Q: Which surface of the target, bacterial dTDP-4-dehydrorhamnose 3,5-epimerase, does this 65-residue minibinder cover?

The target sequence is: MTRHWQRIESLVSGSMEVPGLPGVRLDTIPVFPDPRGTLHELFRVDEVPPGFQPLMACSSWSHSGVVRGPHQHVQQDDYFTFAGPSDFLVALWDARPGAAGADRGWLIEAGQTHPLHIYVPRGVVHGYKNVGSVSGLVVTVTSLLYRGWGRRDPVDEIRHELDPKVPYVFPEV

The starting binder is: SEEYDRKEREIQKELFKDLRELEKKVEENPGMSPEEAEEEFLKIYRKFMRKLRKLIDEEEKRLSQ

The predicted pose of the binder on its target:
């Protein structure tokens, strides 16, 4: 199947739902500089999408050129923060039952240049590539604990990068 | 552990095999509703999670001995 890619134009202010991808939301991130540096918020429970229940946060550092994912959660929702260092190209695929965009993909620039939260509900396949020249930071707030309470459960994750017949391929850019 | 990682990868391979079989079943059965496809997907995913749960339980027993 040939994937039809749509690049989402940079969001300058406010919030938007990604066209054709129900429930995926982009929020701009106010960054507050002062003489000591900068500050930004990672999430607020009065600002996250209705029904998102944050339970934990994690961070990852990725070297230049590294791709993480594509991953899919069946029961977990993710609230990502891309605010630097570095810039990322985020790829999304709609694997939800009955999705109108099953043959589509979405590309979103996010990071130092375009600080964004990206809300990814369960069922949406996601990956991101550090497209900058330095190691980059991504913070993820999740609606499930990694491996559940006491780390006794399996991770709610389908790791599509391990599929030998890869239906979700990060595009060449 | 390397043995745990190897067994986990085998469970992942089985998941993708089952998902491909479902994809083929959906393509060959145009009367299957999205709800029916979701139900089949969830059966596959629950099996995958049960196998991972079993692997975790076995590893915890080994570490406690």
């Amino acid at each position: 199947m040939t994937r039809h890619w749509q690049r989402i134009e940079s969001l300058v202010s406010g919030s938007m739902e990604v066209p054709g991808l129900p429930g995926v939301r982009l929020d701009t991130i106010p960054v507050f500089p002062d003489p000591r540096g900068t500050l930004h918020e990672l999430f607020r429970v009065d600002e996250v999408p209705p029904g998102f229940q944050p339970l934990m946060a994690c961070s990852s550092w990725s070297h230049s050129g590294v791709v993480r994912g594509p991953h899919q959660h069946v029961q977990q929702d993710d609230y990502f923060t891309f605010a630097g260092p570095s810039d990322f190209l985020v790829a999304l695929w709609d694997a939800r039952p009955g999705a109108a965009g099953a043959d589509r993909g979405w590309l979103i620039e996010a990071g130092q240049t375009h600080p964004l939260h990206i809300y990814v509900p369960r069922g949406v396949v996601h990956g991101y590539k550090n497209v900058g020249s330095v190691s980059g930071l991504v913070v993820t707030v999740t609606s499930l604990l990694y491996r559940g309470w006491g780390r006794r459960d399996p991770v709610d994750e389908i790791r599509h990068e391990l599929d030998p017949k890869v239906p979700y391929v990060f595009p060449e850019v | 552990s390397e043995e745990y990682d190897r067994k986990e990868r085998e469970i992942q391979k089985e998941l993708f095999k089952d998902l491909r079989e479902l994809e083929k079943k959906v393509e060959e059965n145009p009367g299957m509703s999205p709800e029916e496809a979701e139900e089949e997907f969830l059966k596959i995913y629950r099996k995958f999670m049960r196998k991972l749960r079993k692997l975790i339980d076995e590893e915890e027993k080994r570490l406690s001995q």

A: Its two helices lie across a surface made mostly of loops, taking in the target's Val74, Pro97 and the stretch from Arg152 to Lys165. All structures and binding changes here come from computation, not measurement. Residues numbered up to 65 in this discussion are the binder's, and higher ones are the target's. Each mutant is made from, and compared with, the best design so far, called the reference.

Q: Would you expect p.Arg20Pro + p.Leu52Ala to help the binder engage? Arg20 forms a salt bridge with the target's Asp163 and lies against Lys165, while Leu52 rests on Pro154.

A: No, the pair should hinder engagement severely. Ala52 still reaches Pro154, and Gln12 gains backbone hydrogen bonds to Glu157 and Arg159, but Pro20 has no lasting contact. Proline removes the salt bridge and probably distorts the first helix, though the two mutations cannot be judged separately.

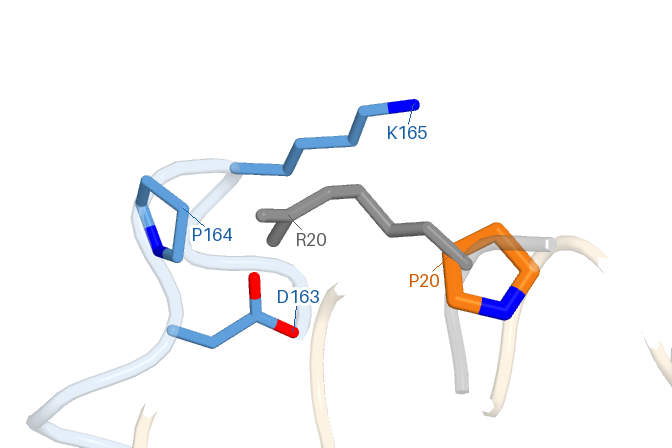
The p.Arg20Pro site, with the old side chain gray, the new one orange, and target Asp163, Pro164 and Lys165 blue. In every panel, a dashed line is a polar contact in that particular model; the text goes by what most predictions agree on, which may be fewer bonds.

Q: Ile56 sits against the target's Pro154. In your view, does p.Ile56Asp make the binder stick better?

A: No, predicted binding is worse. Asp56 gains a salt bridge to Arg147 but leaves Pro154. The charge pair probably cannot repay the loss of nonpolar contact with the proline ring.

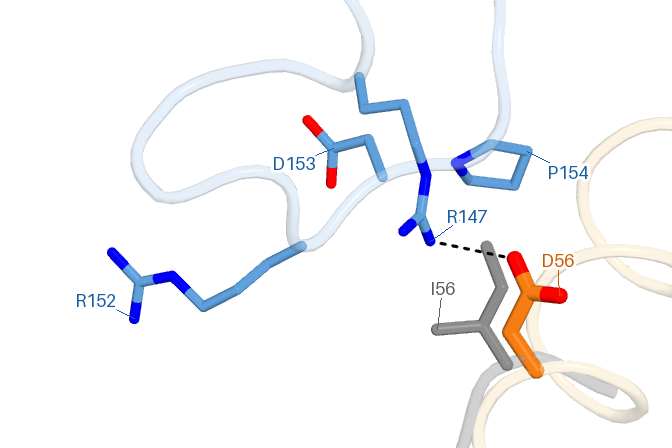
The p.Ile56Asp site with target Arg147, Arg152, Asp153 and Pro154.

Q: Phe16 contacts the target's Ile158, Leu162 and Asp163. Tyr45 touches Val74 and Ile158 and hydrogen-bonds to Asp156 and the Glu157 backbone. What does p.Phe16Leu + p.Tyr45Lys do to complex formation?

A: It is predicted to be strongly disfavoured. No reliable bound arrangement emerges, so the new contacts are unknown. Removing two aromatic rings around Ile158 while adding a charge plausibly disrupts the nonpolar centre of the interface.

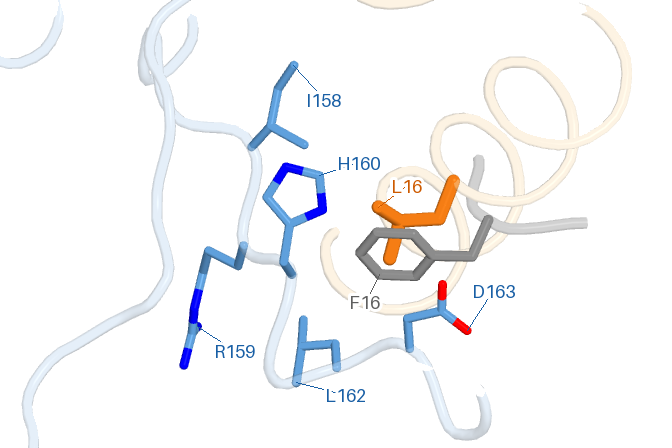
The p.Phe16Leu site with target Ile158, Leu162 and Asp163.

Q: Is p.Tyr45Phe, which removes just the hydroxyl of that hydrogen-bonding tyrosine, worse at binding than the reference?

A: No, they are predicted to be comparable. Phe45 gives up the hydrogen bonds but stays against Val74 and Ile158, suggesting that the ring does most of the work.

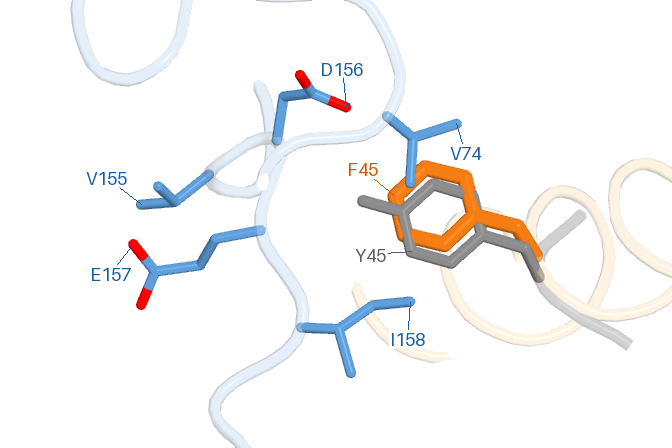
The p.Tyr45Phe site with target Val74, Asp156, Glu157 and Ile158.

Q: Leu42 only grazes the target's Val74. Would p.Leu42Lys bind less well than the reference?

A: No, it should bind about as well, so the starting design remains the reference. Lys42 finds no stable partner. Elsewhere, Glu8, Arg9 and Gln12 gain contacts while Phe41 loses Ile158. Position 42 seems peripheral enough to accept a charge.

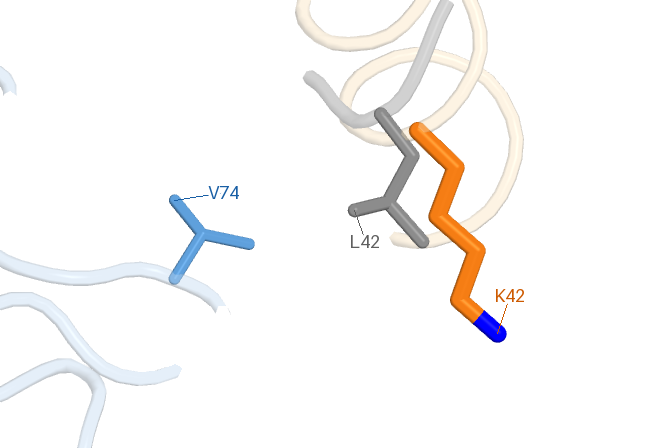
The p.Leu42Lys site with target Val74.

Q: Phe48 makes only glancing contact with the target's Glu157. Would you expect p.Phe48Tyr to help engagement?

A: Yes, it should help, and this mutant becomes the reference. Tyr48 is just as marginally in touch with Glu157, so the contacts do not explain the gain.

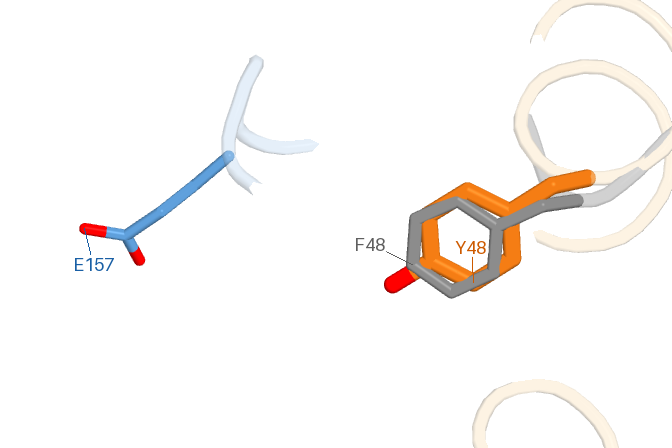
The p.Phe48Tyr site with target Glu157.

Q: Lys17 has no regular target partner, while Arg53 lies along Asp153 and Pro154 and forms a salt bridge with the former. Does p.Lys17Glu + p.Arg53Lys make the binder stick better?

A: No, predicted binding stays roughly where it is, and the pair is not kept. Lys53 preserves the salt bridge and the Pro154 contact and hydrogen-bonds to the Arg152 backbone, while Glu17 stays out of the interface. Either positive side chain appears to suit Asp153.

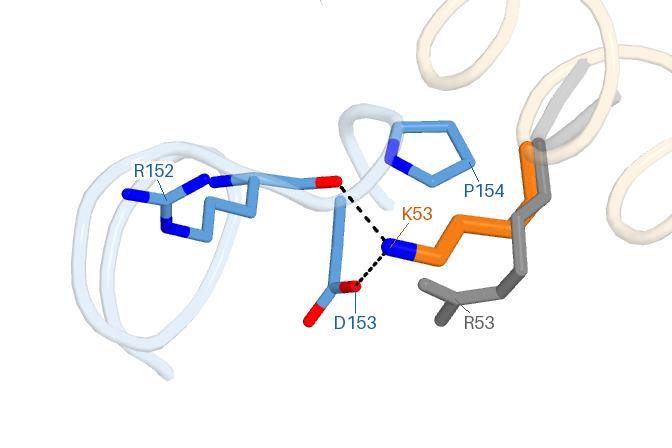
The p.Arg53Lys site with target Arg152, Asp153 and Pro154.

Q: Phe41 nestles against the target's Val74 and Ile158. What is the prediction for p.Phe41His?

A: Complex formation is predicted to be heavily disfavoured. His41 touches Val74 and Pro97 but not Ile158. A smaller, more polar ring is probably a poor bridge between two aliphatic side chains.

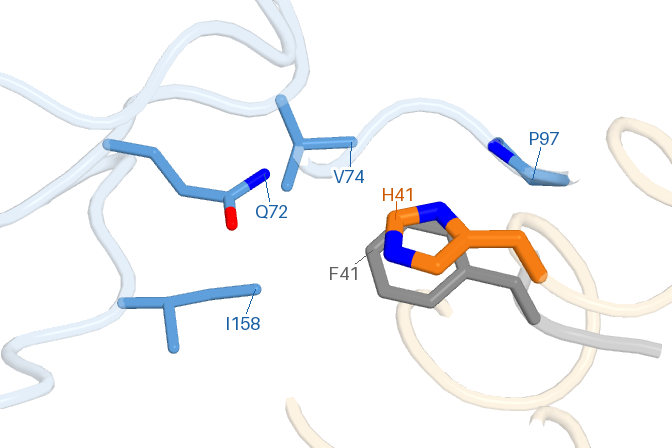
The p.Phe41His site with target Val74, Pro97 and Ile158.

Q: Glu38 rests on the target's Pro97, and Leu52 on Pro154. Is p.Glu38Tyr + p.Leu52Met worse at binding than the reference?

A: No, it is predicted to be better, and both mutations join Tyr48 in the reference. Tyr38 hydrogen-bonds to the backbones of Val74 and Gly123 and fits against Arg96, Pro97, Arg122 and Gly123. Met52 stays on Pro154. Elsewhere, Glu8 pairs with Arg159, Gln12 meets Leu162, and Leu22 reaches Pro97 as Pro34 leaves it. Tyrosine's combination of a broad ring and a hydroxyl is a plausible reason, although neither mutation appears alone.

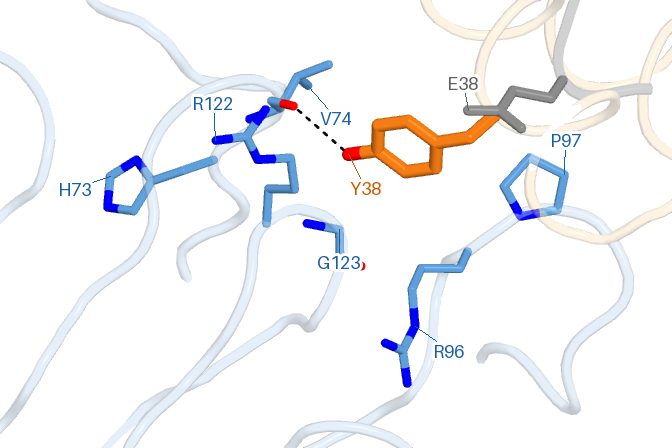
The p.Glu38Tyr site with target Val74, Arg96, Pro97, Arg122 and Gly123.

Q: Gln12 now touches the target's Leu162, and Phe16 covers Ile158, His160, Leu162 and Asp163. Would p.Gln12Tyr + p.Phe16Lys bind less well?

A: No, it should bind about as well, and the reference stands. Tyr12 spreads over Arg159, Leu162 and Asp163, while Lys16 takes over the Asp163 salt bridge from Arg20. The new ring may compensate for the one removed.

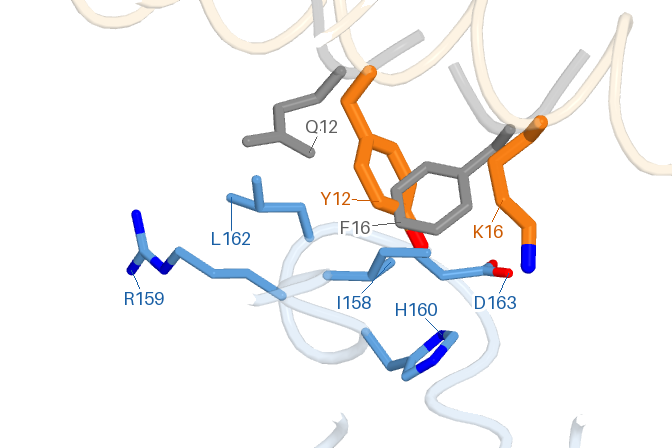
The p.Gln12Tyr + p.Phe16Lys sites with target Ile158, Arg159, Leu162 and Asp163.

Q: Ala37 lies against the target's Pro97. Would you expect p.Ala37Tyr to help engagement?

A: No, it should hinder it. Tyr37 has no persistent contact, and although Pro34 meets Pro97 and Gly98, the contacts recently gained by Glu8, Gln12 and Leu22 disappear. The bulky ring probably does not fit and shifts the binder.

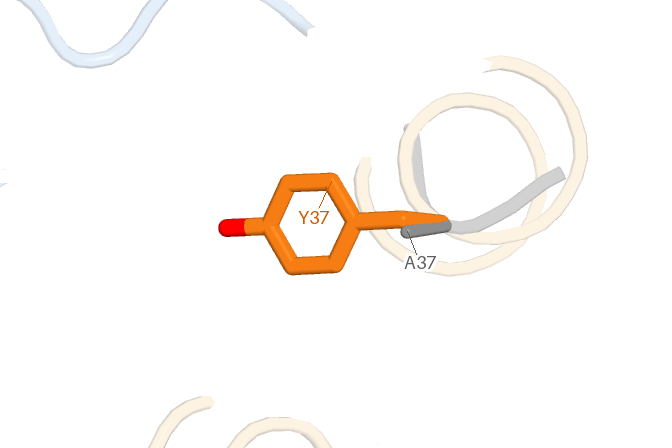
The p.Ala37Tyr site, with the old binder overlaid on the new pose and no target residue near enough to draw.

Q: Does p.Phe16Asp, replacing the ring that covers the target's Ile158, His160, Leu162 and Asp163, make the binder stick better?

A: No, predicted binding is far worse. Asp16 holds on to nothing, Leu15 loses Ile158, and Glu8 and Gln12 lose their partners. Besides removing nonpolar surface, aspartate may be repelled by Asp163, with which lysine at this position can pair.

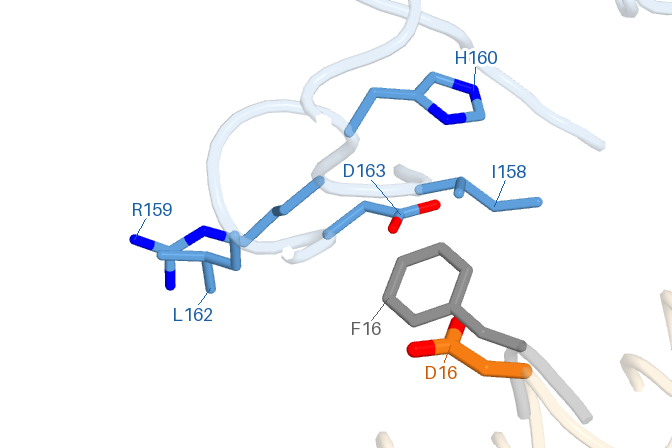
The p.Phe16Asp site with target Ile158, His160, Leu162 and Asp163.

Q: Leu22 touches the target's Pro97, and Ile56 its Pro154. How does p.Leu22Ser + p.Ile56Leu affect complex formation?

A: It is predicted to be disfavoured. Leu56 keeps Pro154, but Ser22 lets go of Pro97. Tyr38 loses its hydrogen bond to Val74, and the Glu8 and Gln12 contacts go too. Thinner nonpolar cover on Pro97 may be responsible, though the altered shape at 56 could contribute.

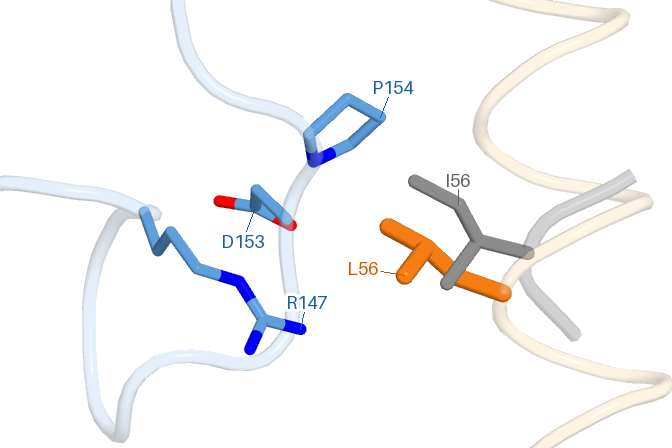
The p.Ile56Leu site with target Arg147, Asp153 and Pro154.

Q: Leu15 leans on the target's Ile158. Is p.Leu15Phe worse at binding than the reference?

A: Yes, it is predicted to be much worse. Phe15 still meets Ile158, but Phe16 loses His160, and Glu8 and Gln12 part from Arg159 and Leu162. The larger side chain probably nudges the first helix out of position.

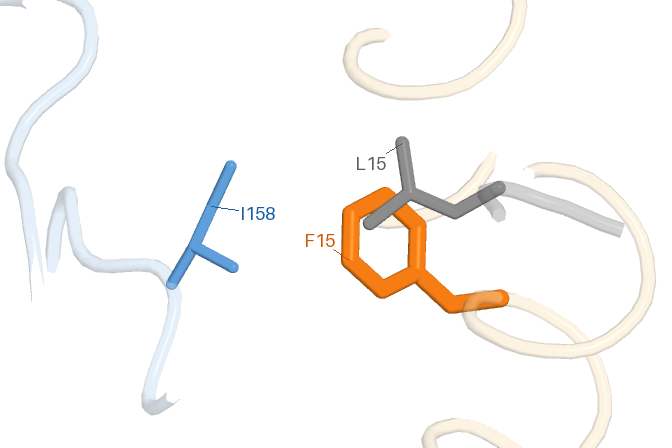
The p.Leu15Phe site with target Ile158.

Q: Would p.Leu15Arg, at that same contact with Ile158, bind less well than the reference?

A: Yes, it should bind far less well. Arg15 trades Ile158 for a hydrogen bond to the Glu157 backbone, and Glu8, Gln12 and Leu22 lose contacts. Together with phenylalanine, this suggests that the position needs both nonpolar character and moderate size.

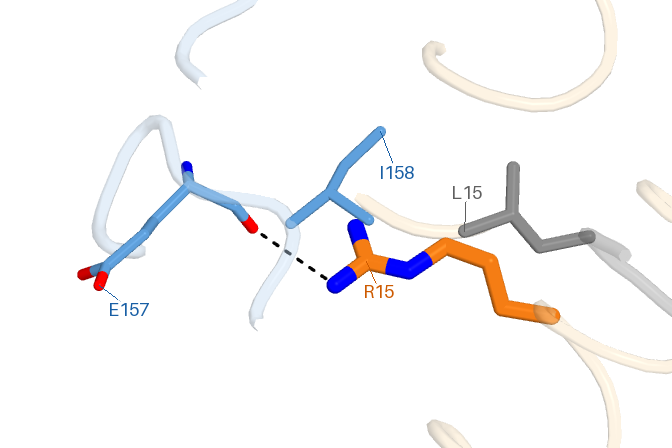
The p.Leu15Arg site with target Glu157 and Ile158.

Q: Met49 and Met52 both rest on the target's Pro154. Would you expect p.Met49Gln + p.Met52Leu to help engagement?

A: No, predicted engagement seems unaffected, so neither is carried forward. Both new residues keep Pro154. Gln49 adds a hydrogen bond to the Val155 backbone, Glu23 adds one to the Gly98 backbone, and Leu42 reaches Gln75, so extra contacts need not bring a gain. The tolerated return to Leu52 also hints that Tyr38 matters more than Met52, though Gln49 could mask a loss.

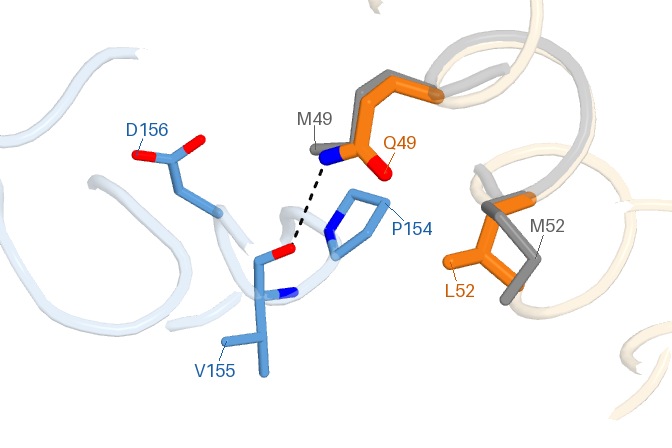
The p.Met49Gln + p.Met52Leu sites with target Pro154, Val155 and Asp156.

Q: Phe16 contacts the target's Ile158, His160, Leu162 and Asp163, while Tyr48 just brushes Glu157. Does p.Phe16Tyr + p.Tyr48His make the binder stick better?

A: No, modelled binding stays about level, and the reference is unchanged. Tyr16 keeps Leu162 and Asp163 and hydrogen-bonds to the Arg159 backbone, while Leu19 picks up Ile158. His48 makes no consistent contact. Retaining a ring at 16 probably preserves enough of the fit.

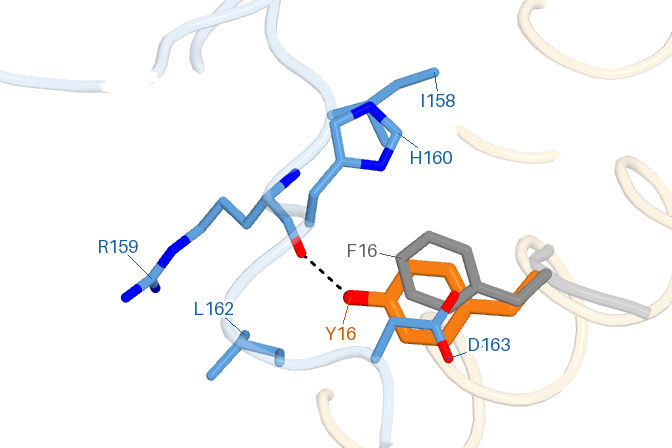
The p.Phe16Tyr site with target Ile158, Arg159, Leu162 and Asp163.

Q: Which design comes out best overall?

A: The one carrying p.Glu38Tyr + p.Phe48Tyr + p.Leu52Met. It is predicted to bind far better than the starting binder, and its interface is modelled with confidence.

Its sequence is: SEEYDRKEREIQKELFKDLRELEKKVEENPGMSPEEAYEEFLKIYRKYMRKMRKLIDEEEKRLSQ

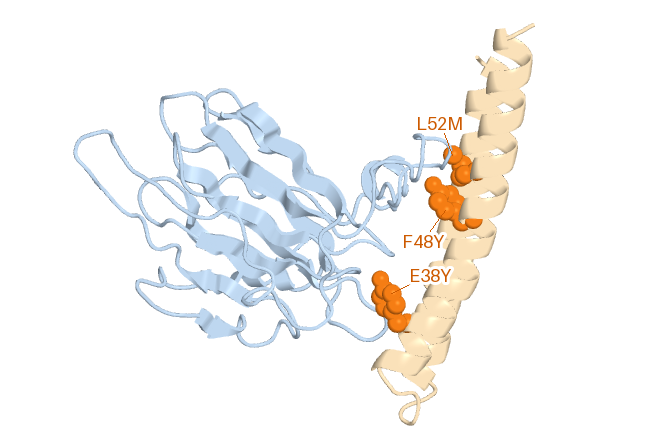
The whole final complex, with the target pale blue, the binder pale orange, and side chains that differ from the start as orange spheres.

Q: What does this target want from a binder?

A: The predictions favour a close nonpolar fit around the target's Val74 and Ile158, supplied by leucine at binder position 15 and aromatic rings at 16, 41 and 45. The hydroxyl at 45 looks dispensable, and lysine at 16 is tolerated alongside Tyr12.

Around the target's Pro97, they favour tyrosine at 38, introduced together with Met52, plus a small residue at 37 and probably leucine at 22. At Pro154, they favour nonpolar side chains at 52 and 56, with a positive residue at 53 facing Asp153. Tyrosine is preferred to phenylalanine at 48 for unclear reasons.

They argue against phenylalanine or arginine at 15, aspartate at 16 or 56, histidine at 41, bulk at 37 and probably proline within the first helix. On this surface, a new salt bridge or hydrogen bond is not by itself expected to make up for lost nonpolar contact.